The chemical problem at this site on a bacterial cupin type-1 domain-containing protein was to satisfy exposed aromatic rings, acidic side chains and open stretches of backbone with a single surface. The binder was a nanobody of 119 residues, numbered here sequentially along the chain, as is the target. All structures and binding outcomes were computed, and none was measured.

Target sequence: MNQPLKISLNSQNSFKLKDLTMKLSESEAFFDGNTEVHFHFSDLYMVISGKATVIIGNKFTGGVEIEDGEIRNCKIENPVKYEIKKGDLLLIPAGFAHKVKTGRFKFMQFVIKIPYGEVI

Starting nanobody: QVQLVESGGGLVQAGGSLRLSCGASGTTVSFNFMGWYRQASGKQRELVASIFRRISENYADSVKGRFTISRDNAKNTVYLQMNSLKPEDTAVYYCKAIELSPGYSSTYWGQGTQVTVSS

Folding the sequences together gives this model.
Amino acid sequence: MNQPLKISLNSQNSFKLKDLTMKLSESEAFFDGNTEVHFHFSDLYMVISGKATVIIGNKFTGGVEIEDGEIRNCKIENPVKYEIKKGDLLLIPAGFAHKVKTGRFKFMQFVIKIPYGEVI
Amino acid sequence: QVQLVESGGGLVQAGGSLRLSCGASGTTVSFNFMGWYRQASGKQRELVASIFRRISENYADSVKGRFTISRDNAKNTVYLQMNSLKPEDTAVYYCKAIELSPGYSSTYWGQGTQVTVSS
């Protein structure tokens, strides 16, 4: 259906546009997130406000699969740090282990979940 | 229809080795994810090892250094080399594959193969 659509997102909901899922993510100051791996989609981060460090690796050890294709609390092997701030985009391909850390300020980003193996 | 078939299970003495294979039929498309899971009697199914797009290989803490996952994309086959086997490795081993296509993804499971490690 090709009609105008206005959506107001908050930290408690998500929006699905065809096969894309989009959500607003807010992190408090001094947040140290759990490590995550997604096998069914890639994450695209779009920073709205604040700054964060995203720690990413293409290999991981351990963790628990909490639902199909979703690993949590694994150890990232050979991690690489990405500093992101307002205006930045960060693509995290499916299968990459990652976690978000914040410093002394709140951090807000828009997250788009992209359900395919190659996004570029 | 896509089917995954495991093979190579059996009975082995502690300290021994086994090589599991999982072949896919009903498709020519390479999977983004292929992995091995195991379920011991009375326990939850756990991820043992996985491989994503030939570029990442991942292992449970309990098997790292002893097990090696590999794949042959031309044959749509994933392998698990299990060395230095212990009685606690006894379980039914399952193959899992994820096909990730534009706009959707699908998960496939094999029926499992028994691995028994005697002390």

In the starting model, the binder's CDR1 and CDR2 covered target Phe39, with CDR2 also running alongside target residues 58 to 62. CDR3 reached target His40 and the loop from Pro115 to Gly117. Each variant was built on the best design so far, the template, and compared with it.

Replacing CDR3 Ser105 with Thr was predicted to leave binding intact. Both residues lay against target His40 and hydrogen-bonded to it, so the hydroxyl kept its role and the added methyl apparently contributed little. The template stayed as it was.

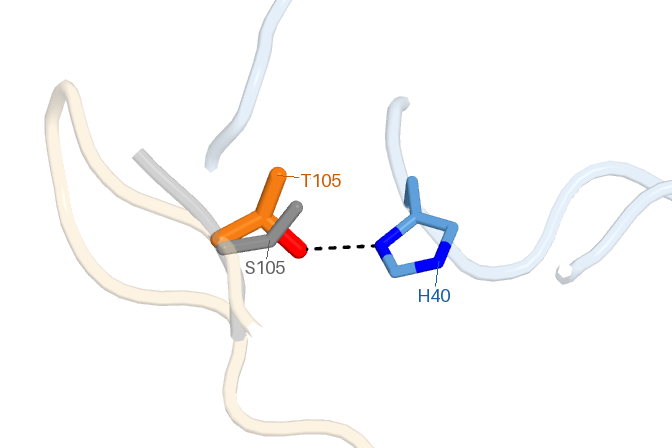
Ser105 to Thr beside target His40, with the old side chain gray, the new one orange and target residues blue. These views use one predicted model apiece and draw its polar contacts as dashes; only those that persist from model to model count as bonds in the text.

With Leu100 to Lys, also in CDR3, the modelled complex was likely no different in strength. Leucine had touched target His40, Pro115, Tyr116 and Gly117, whereas lysine kept only Tyr116, adding a hydrogen bond through its backbone. Binder Arg53 lost its salt bridge to target Glu118, while binder Ile55 gained contact with target Phe96. Gains and losses may have cancelled, and leucine was retained.

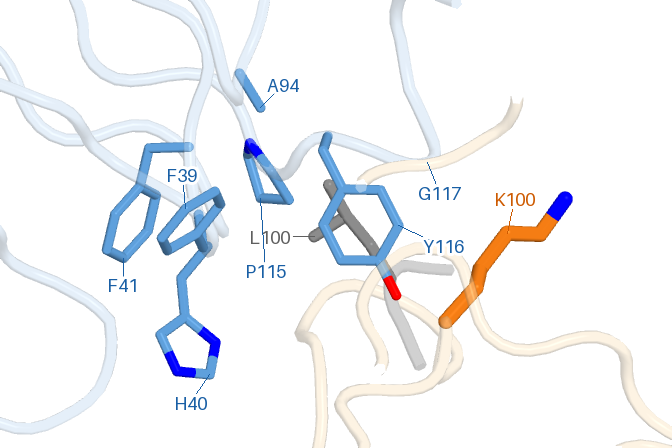
Leu100 to Lys, with target His40 and Pro115 to Gly117 among the residues drawn.

Tyr59 to Gly, in CDR2, yielded a looser predicted binder. The backbone hydrogen bond from this position to target Gly62 disappeared, as did the bond from binder Lys64 to target Thr61. Glycine has the same backbone groups, so I inferred that the tyrosine side chain had helped hold them in position.

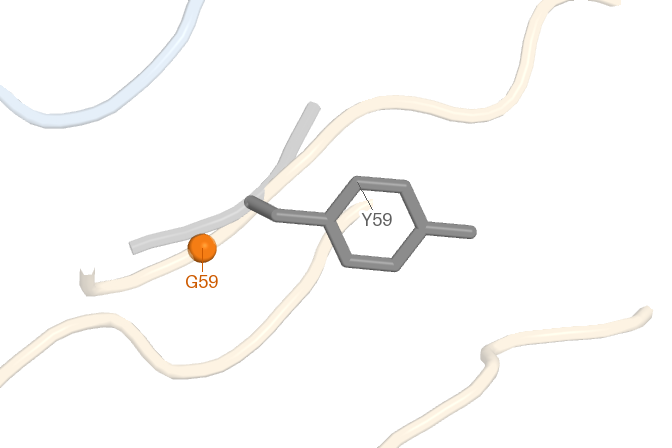
Tyr59 to Gly, with no target residue near enough to be drawn.

For the binder carrying both Ser101 to Gly and Ser105 to Thr, the computed association was favored, and this became the template. Thr105 kept the bond to target His40, and Gly101, like the serine, only grazed the target loop around Tyr116. Binder Ile55 gained target Phe96, while binder Pro102 lost target Tyr116. Since Thr105 alone had been neutral, the benefit probably came from Gly101 or the combination, perhaps through an easier CDR3 turn.

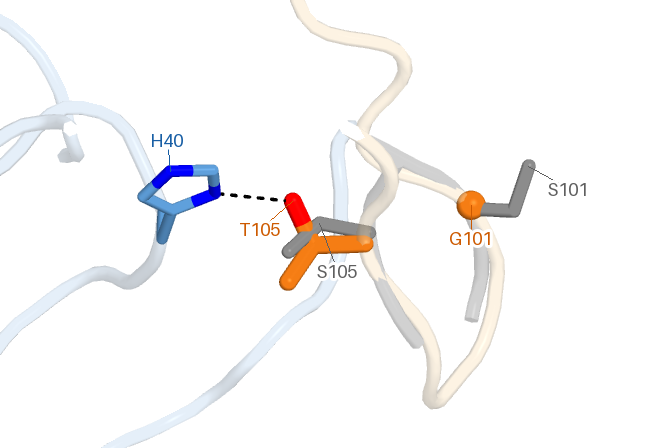
Ser101 to Gly and Ser105 to Thr, with target His40.

Introducing Tyr59 to Leu together with Ile98 to His was predicted to lower binding sharply. Tyr59 had paired with the backbone of target Gly62, and CDR3 Ile98 had rested against target His40. The variant could not be placed reliably on the target, so I could neither read new contacts nor apportion the loss.

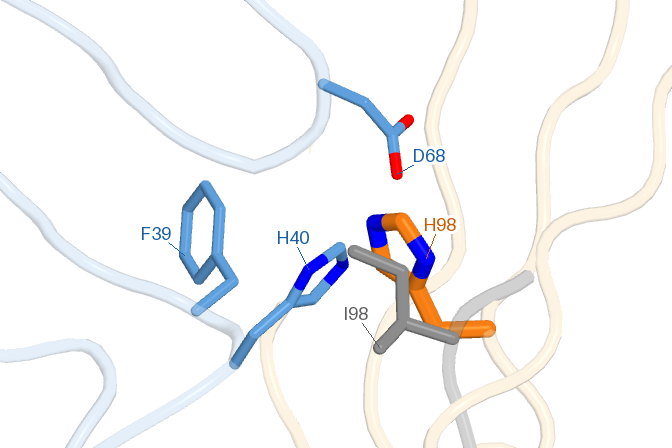
Ile98 to His, with target Phe39, His40 and Asp68.

The complex bearing Asn58 to Val in the binder's CDR2 was likely much looser. Valine still touched target Phe60 but could not reproduce asparagine's hydrogen bond to that residue's backbone. The bonds from binder Tyr59 to target Gly62 and from binder Lys64 to target Thr61 also broke, suggesting that a branched side chain had disturbed the alignment of the two chains.

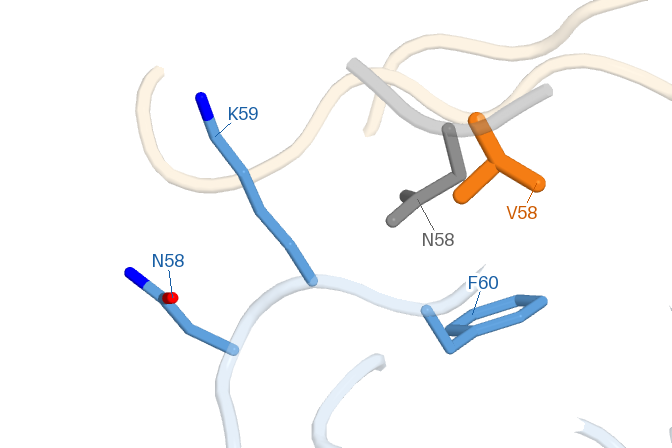
Binder Asn58 to Val, with target Asn58, Lys59 and Phe60.

Phe33 to Ile, in CDR1, gave a far weaker binder in the prediction. Isoleucine still reached target Phe39, but binder Ile55 lost target Asn58 and Phe96, and new contacts by binder Ser56 and Lys64 did not compensate. The flat ring probably suited its aromatic partner better and may also have supported CDR2.

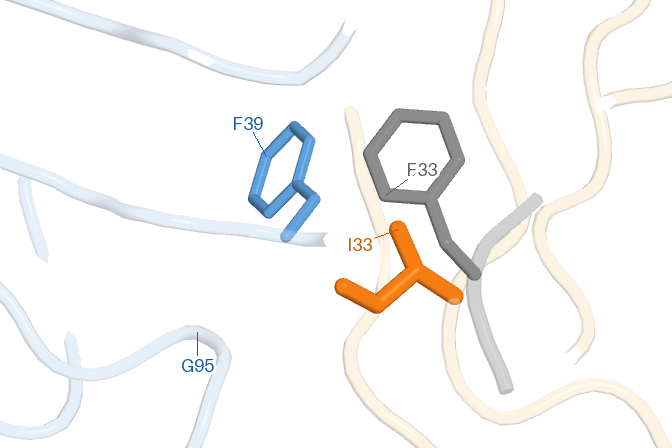
Phe33 to Ile, with target Phe39 and Gly95.

With Leu100 to Arg and Gly103 to Asp in CDR3, modelled association was strongly disfavored. Arginine hydrogen-bonded to the backbone of target Phe39, His40 and Pro115, but gave up leucine's contact with Tyr116 and its backbone pairing with Gly117. Asp103 lost glycine's backbone bond to target Pro115 and sat near target Asp19, a like charge. Either replacement could have been responsible.

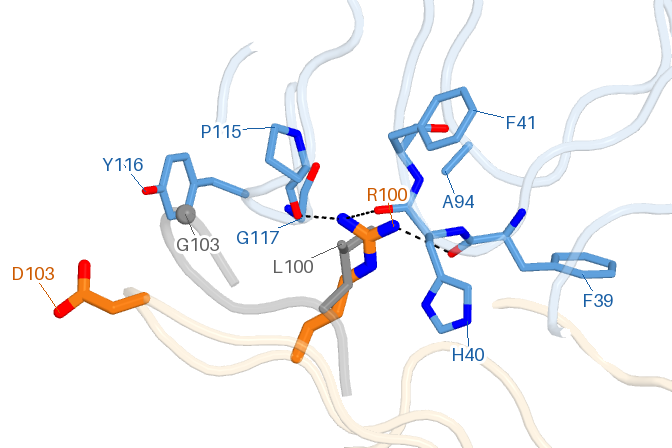
Leu100 to Arg and Gly103 to Asp, with target Phe39, His40 and Pro115 to Gly117 among the residues drawn.

Introducing Gly103 to Arg was expected to lower binding. Arginine formed a salt bridge with target Asp19 but also approached target Lys18, and the backbone bond to target Pro115 was again lost, though binder Gly101 gained one to target Gly117. With either charge undoing that Pro115 bond, this turn seemed to prefer having no side chain.

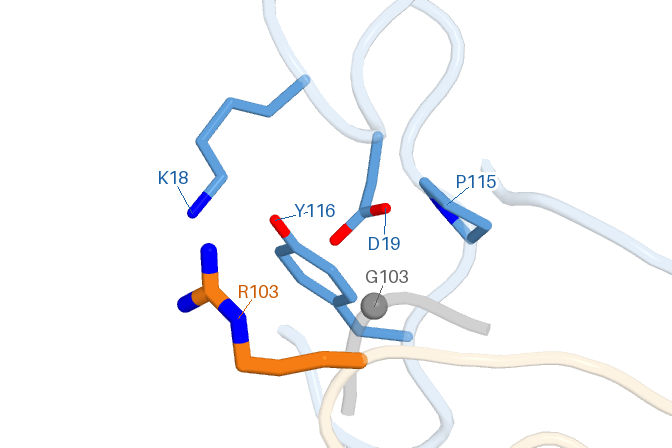
Gly103 to Arg, with target Lys18, Asp19, Pro115 and Tyr116.

The complex with Thr107 to Tyr, in CDR3, was likely far looser. Threonine had hydrogen-bonded to target His40 and Asp68, and no trustworthy binding arrangement emerged with tyrosine. Presumably the ring was too large and carried its hydroxyl too far out.

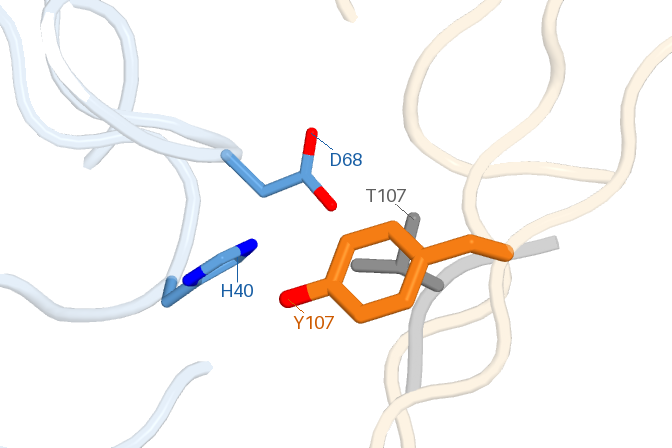
Thr107 to Tyr, with target His40 and Asp68.

Binder Asn58 to Gly yielded a tighter predicted binder and was carried forward in the template. Glycine lost the hydrogen bond to target Phe60 and scarcely met that residue, but framework Leu47 now lay against it. Binder Ile55 also gained a backbone hydrogen bond to target Asn58, while binder Ser56 lost its bond there. Valine and glycine had both removed the asparagine's bond, with opposite results, so the room left for the chains to settle probably mattered more.

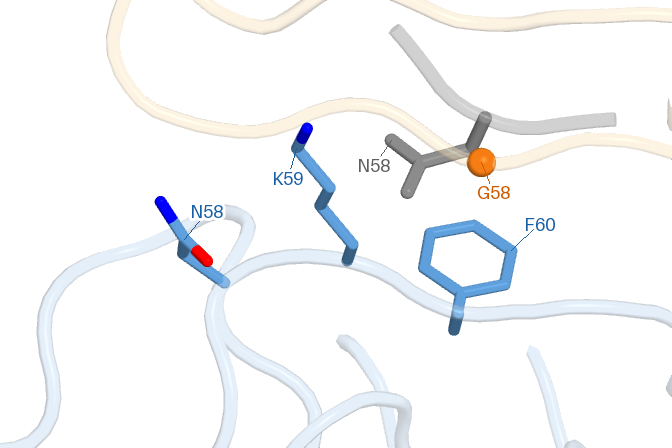
Binder Asn58 to Gly, with target Asn58, Lys59 and Phe60.

For CDR3 Pro102 to Ile, predicted association was disfavored. Both residues touched target Tyr116, which proline had regained in this template. Neighboring CDR3 residues added contacts, while binder Asp61 lost target Thr61 and binder Thr107 lost its packing against target Asp68. The contacts gave no clear explanation, although proline's rigidity may have helped.

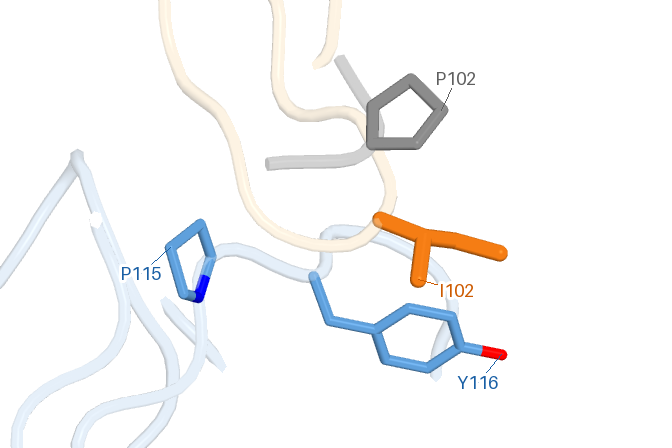
Pro102 to Ile, with target Pro115 and Tyr116.

Introducing Leu100 to Lys on this template was predicted to lower binding. Lysine touched target His40 and Pro115 but let go of Tyr116 and Gly117. Binder Thr105 also lost target His40, and binder Leu47 lost target Phe60. The same replacement had been neutral earlier, so its cost apparently depended on the surrounding interface.

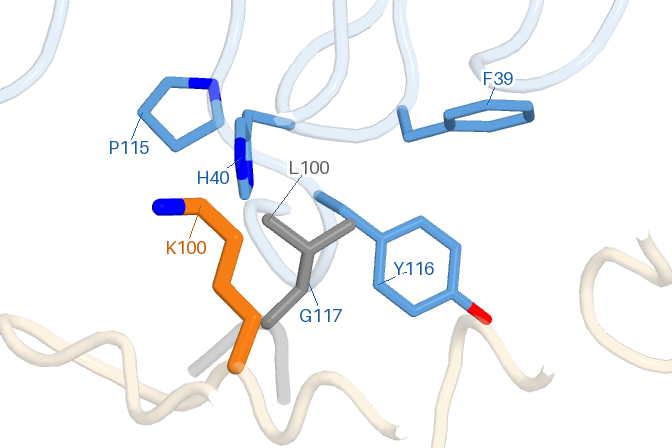
Leu100 to Lys, with target Phe39, His40 and Pro115 to Gly117.

The complex bearing Ser56 to Gly in CDR2 and Ile98 to Leu was likely much looser. Glycine gave up serine's hydrogen bond to the backbone of target Gly95 and most of its contact with target Asn58. Leu98 touched target Phe39 as well as His40, but binder Leu100 lost target Gly117 and binder Thr107 no longer rested on target Asp68.

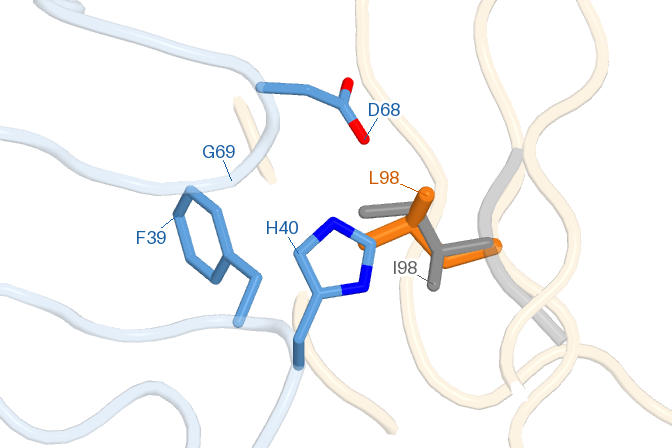
Ile98 to Leu, with target Phe39, His40, Asp68 and Gly69.

Ile98 to Leu alone yielded a looser modelled binder. Leucine made only glancing contact with target His40, and the bonds from binder Thr105 to His40 and binder Lys64 to target Thr61 were lost. Isoleucine's branching close to the backbone seemed to seat CDR3 better. The loss was smaller than with the preceding pair, implying that Ser56 had contributed too.

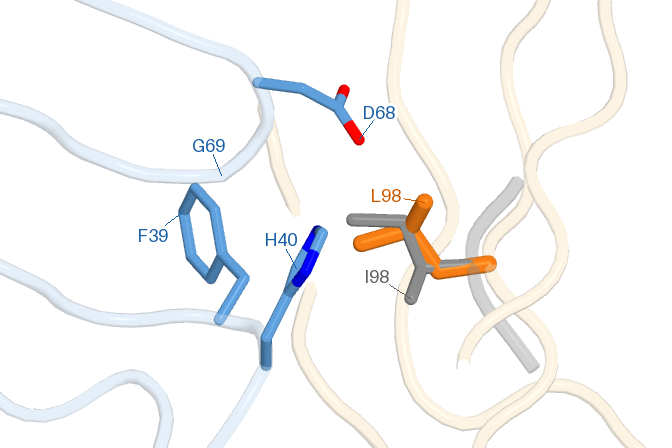
Ile98 to Leu alone, with target Phe39, His40, Asp68 and Gly69.

With Ile98 to Leu and Leu100 to Lys together, computed association was disfavored. Leu98 touched target Phe39 and His40, and Lys100 hydrogen-bonded to the backbone of target His40 and Pro115, leaving Tyr116 and Gly117. As with each replacement alone on this template, binder Thr105 lost its bond to His40, which may have been their shared weakness.

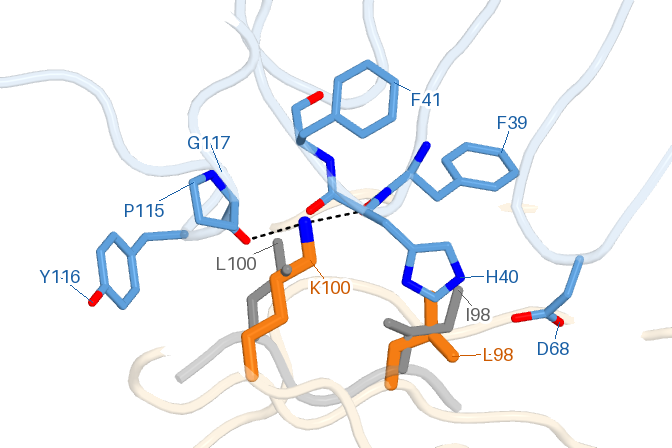
Ile98 to Leu and Leu100 to Lys, with target Phe39, His40, Asp68 and Tyr116 among the residues drawn.

The best design therefore carried Asn58 to Gly, Ser101 to Gly and Ser105 to Thr. It was predicted to bind far better than the start, with a confidently modelled interface.

Final nanobody: QVQLVESGGGLVQAGGSLRLSCGASGTTVSFNFMGWYRQASGKQRELVASIFRRISEGYADSVKGRFTISRDNAKNTVYLQMNSLKPEDTAVYYCKAIELGPGYTSTYWGQGTQVTVSS

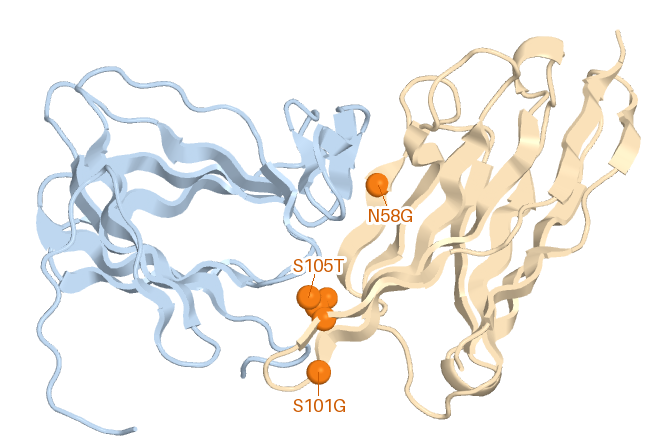
The final complex, with the target pale blue, the binder pale orange and side chains that differ from the start as orange spheres.

The predictions favored an aromatic ring at binder position 33 against target Phe39, and a setting for target His40 made of binder Ile98, Leu100 and serine or threonine at 105. Target Asp68 was best served by the small, polar Thr107. Along target residues 58 to 62, they favored backbone pairing, with glycine at binder position 58, tyrosine at 59 and probably serine at 56. At the CDR3 tip they preferred Gly101, at least alongside Thr105, followed by Pro102 and Gly103.

Binder Phe52 against target Phe39 remained in the final model, as did the salt bridges from binder Arg53 to target Glu118, Lys64 to target Glu77, and Lys96 to target Glu65 and Asp68, though none of these residues was varied. The predictions argued against branching at binder position 58, bulk at 107, leucine at 98 and added charge at 100 or 103, even where the new side chain found polar partners of its own.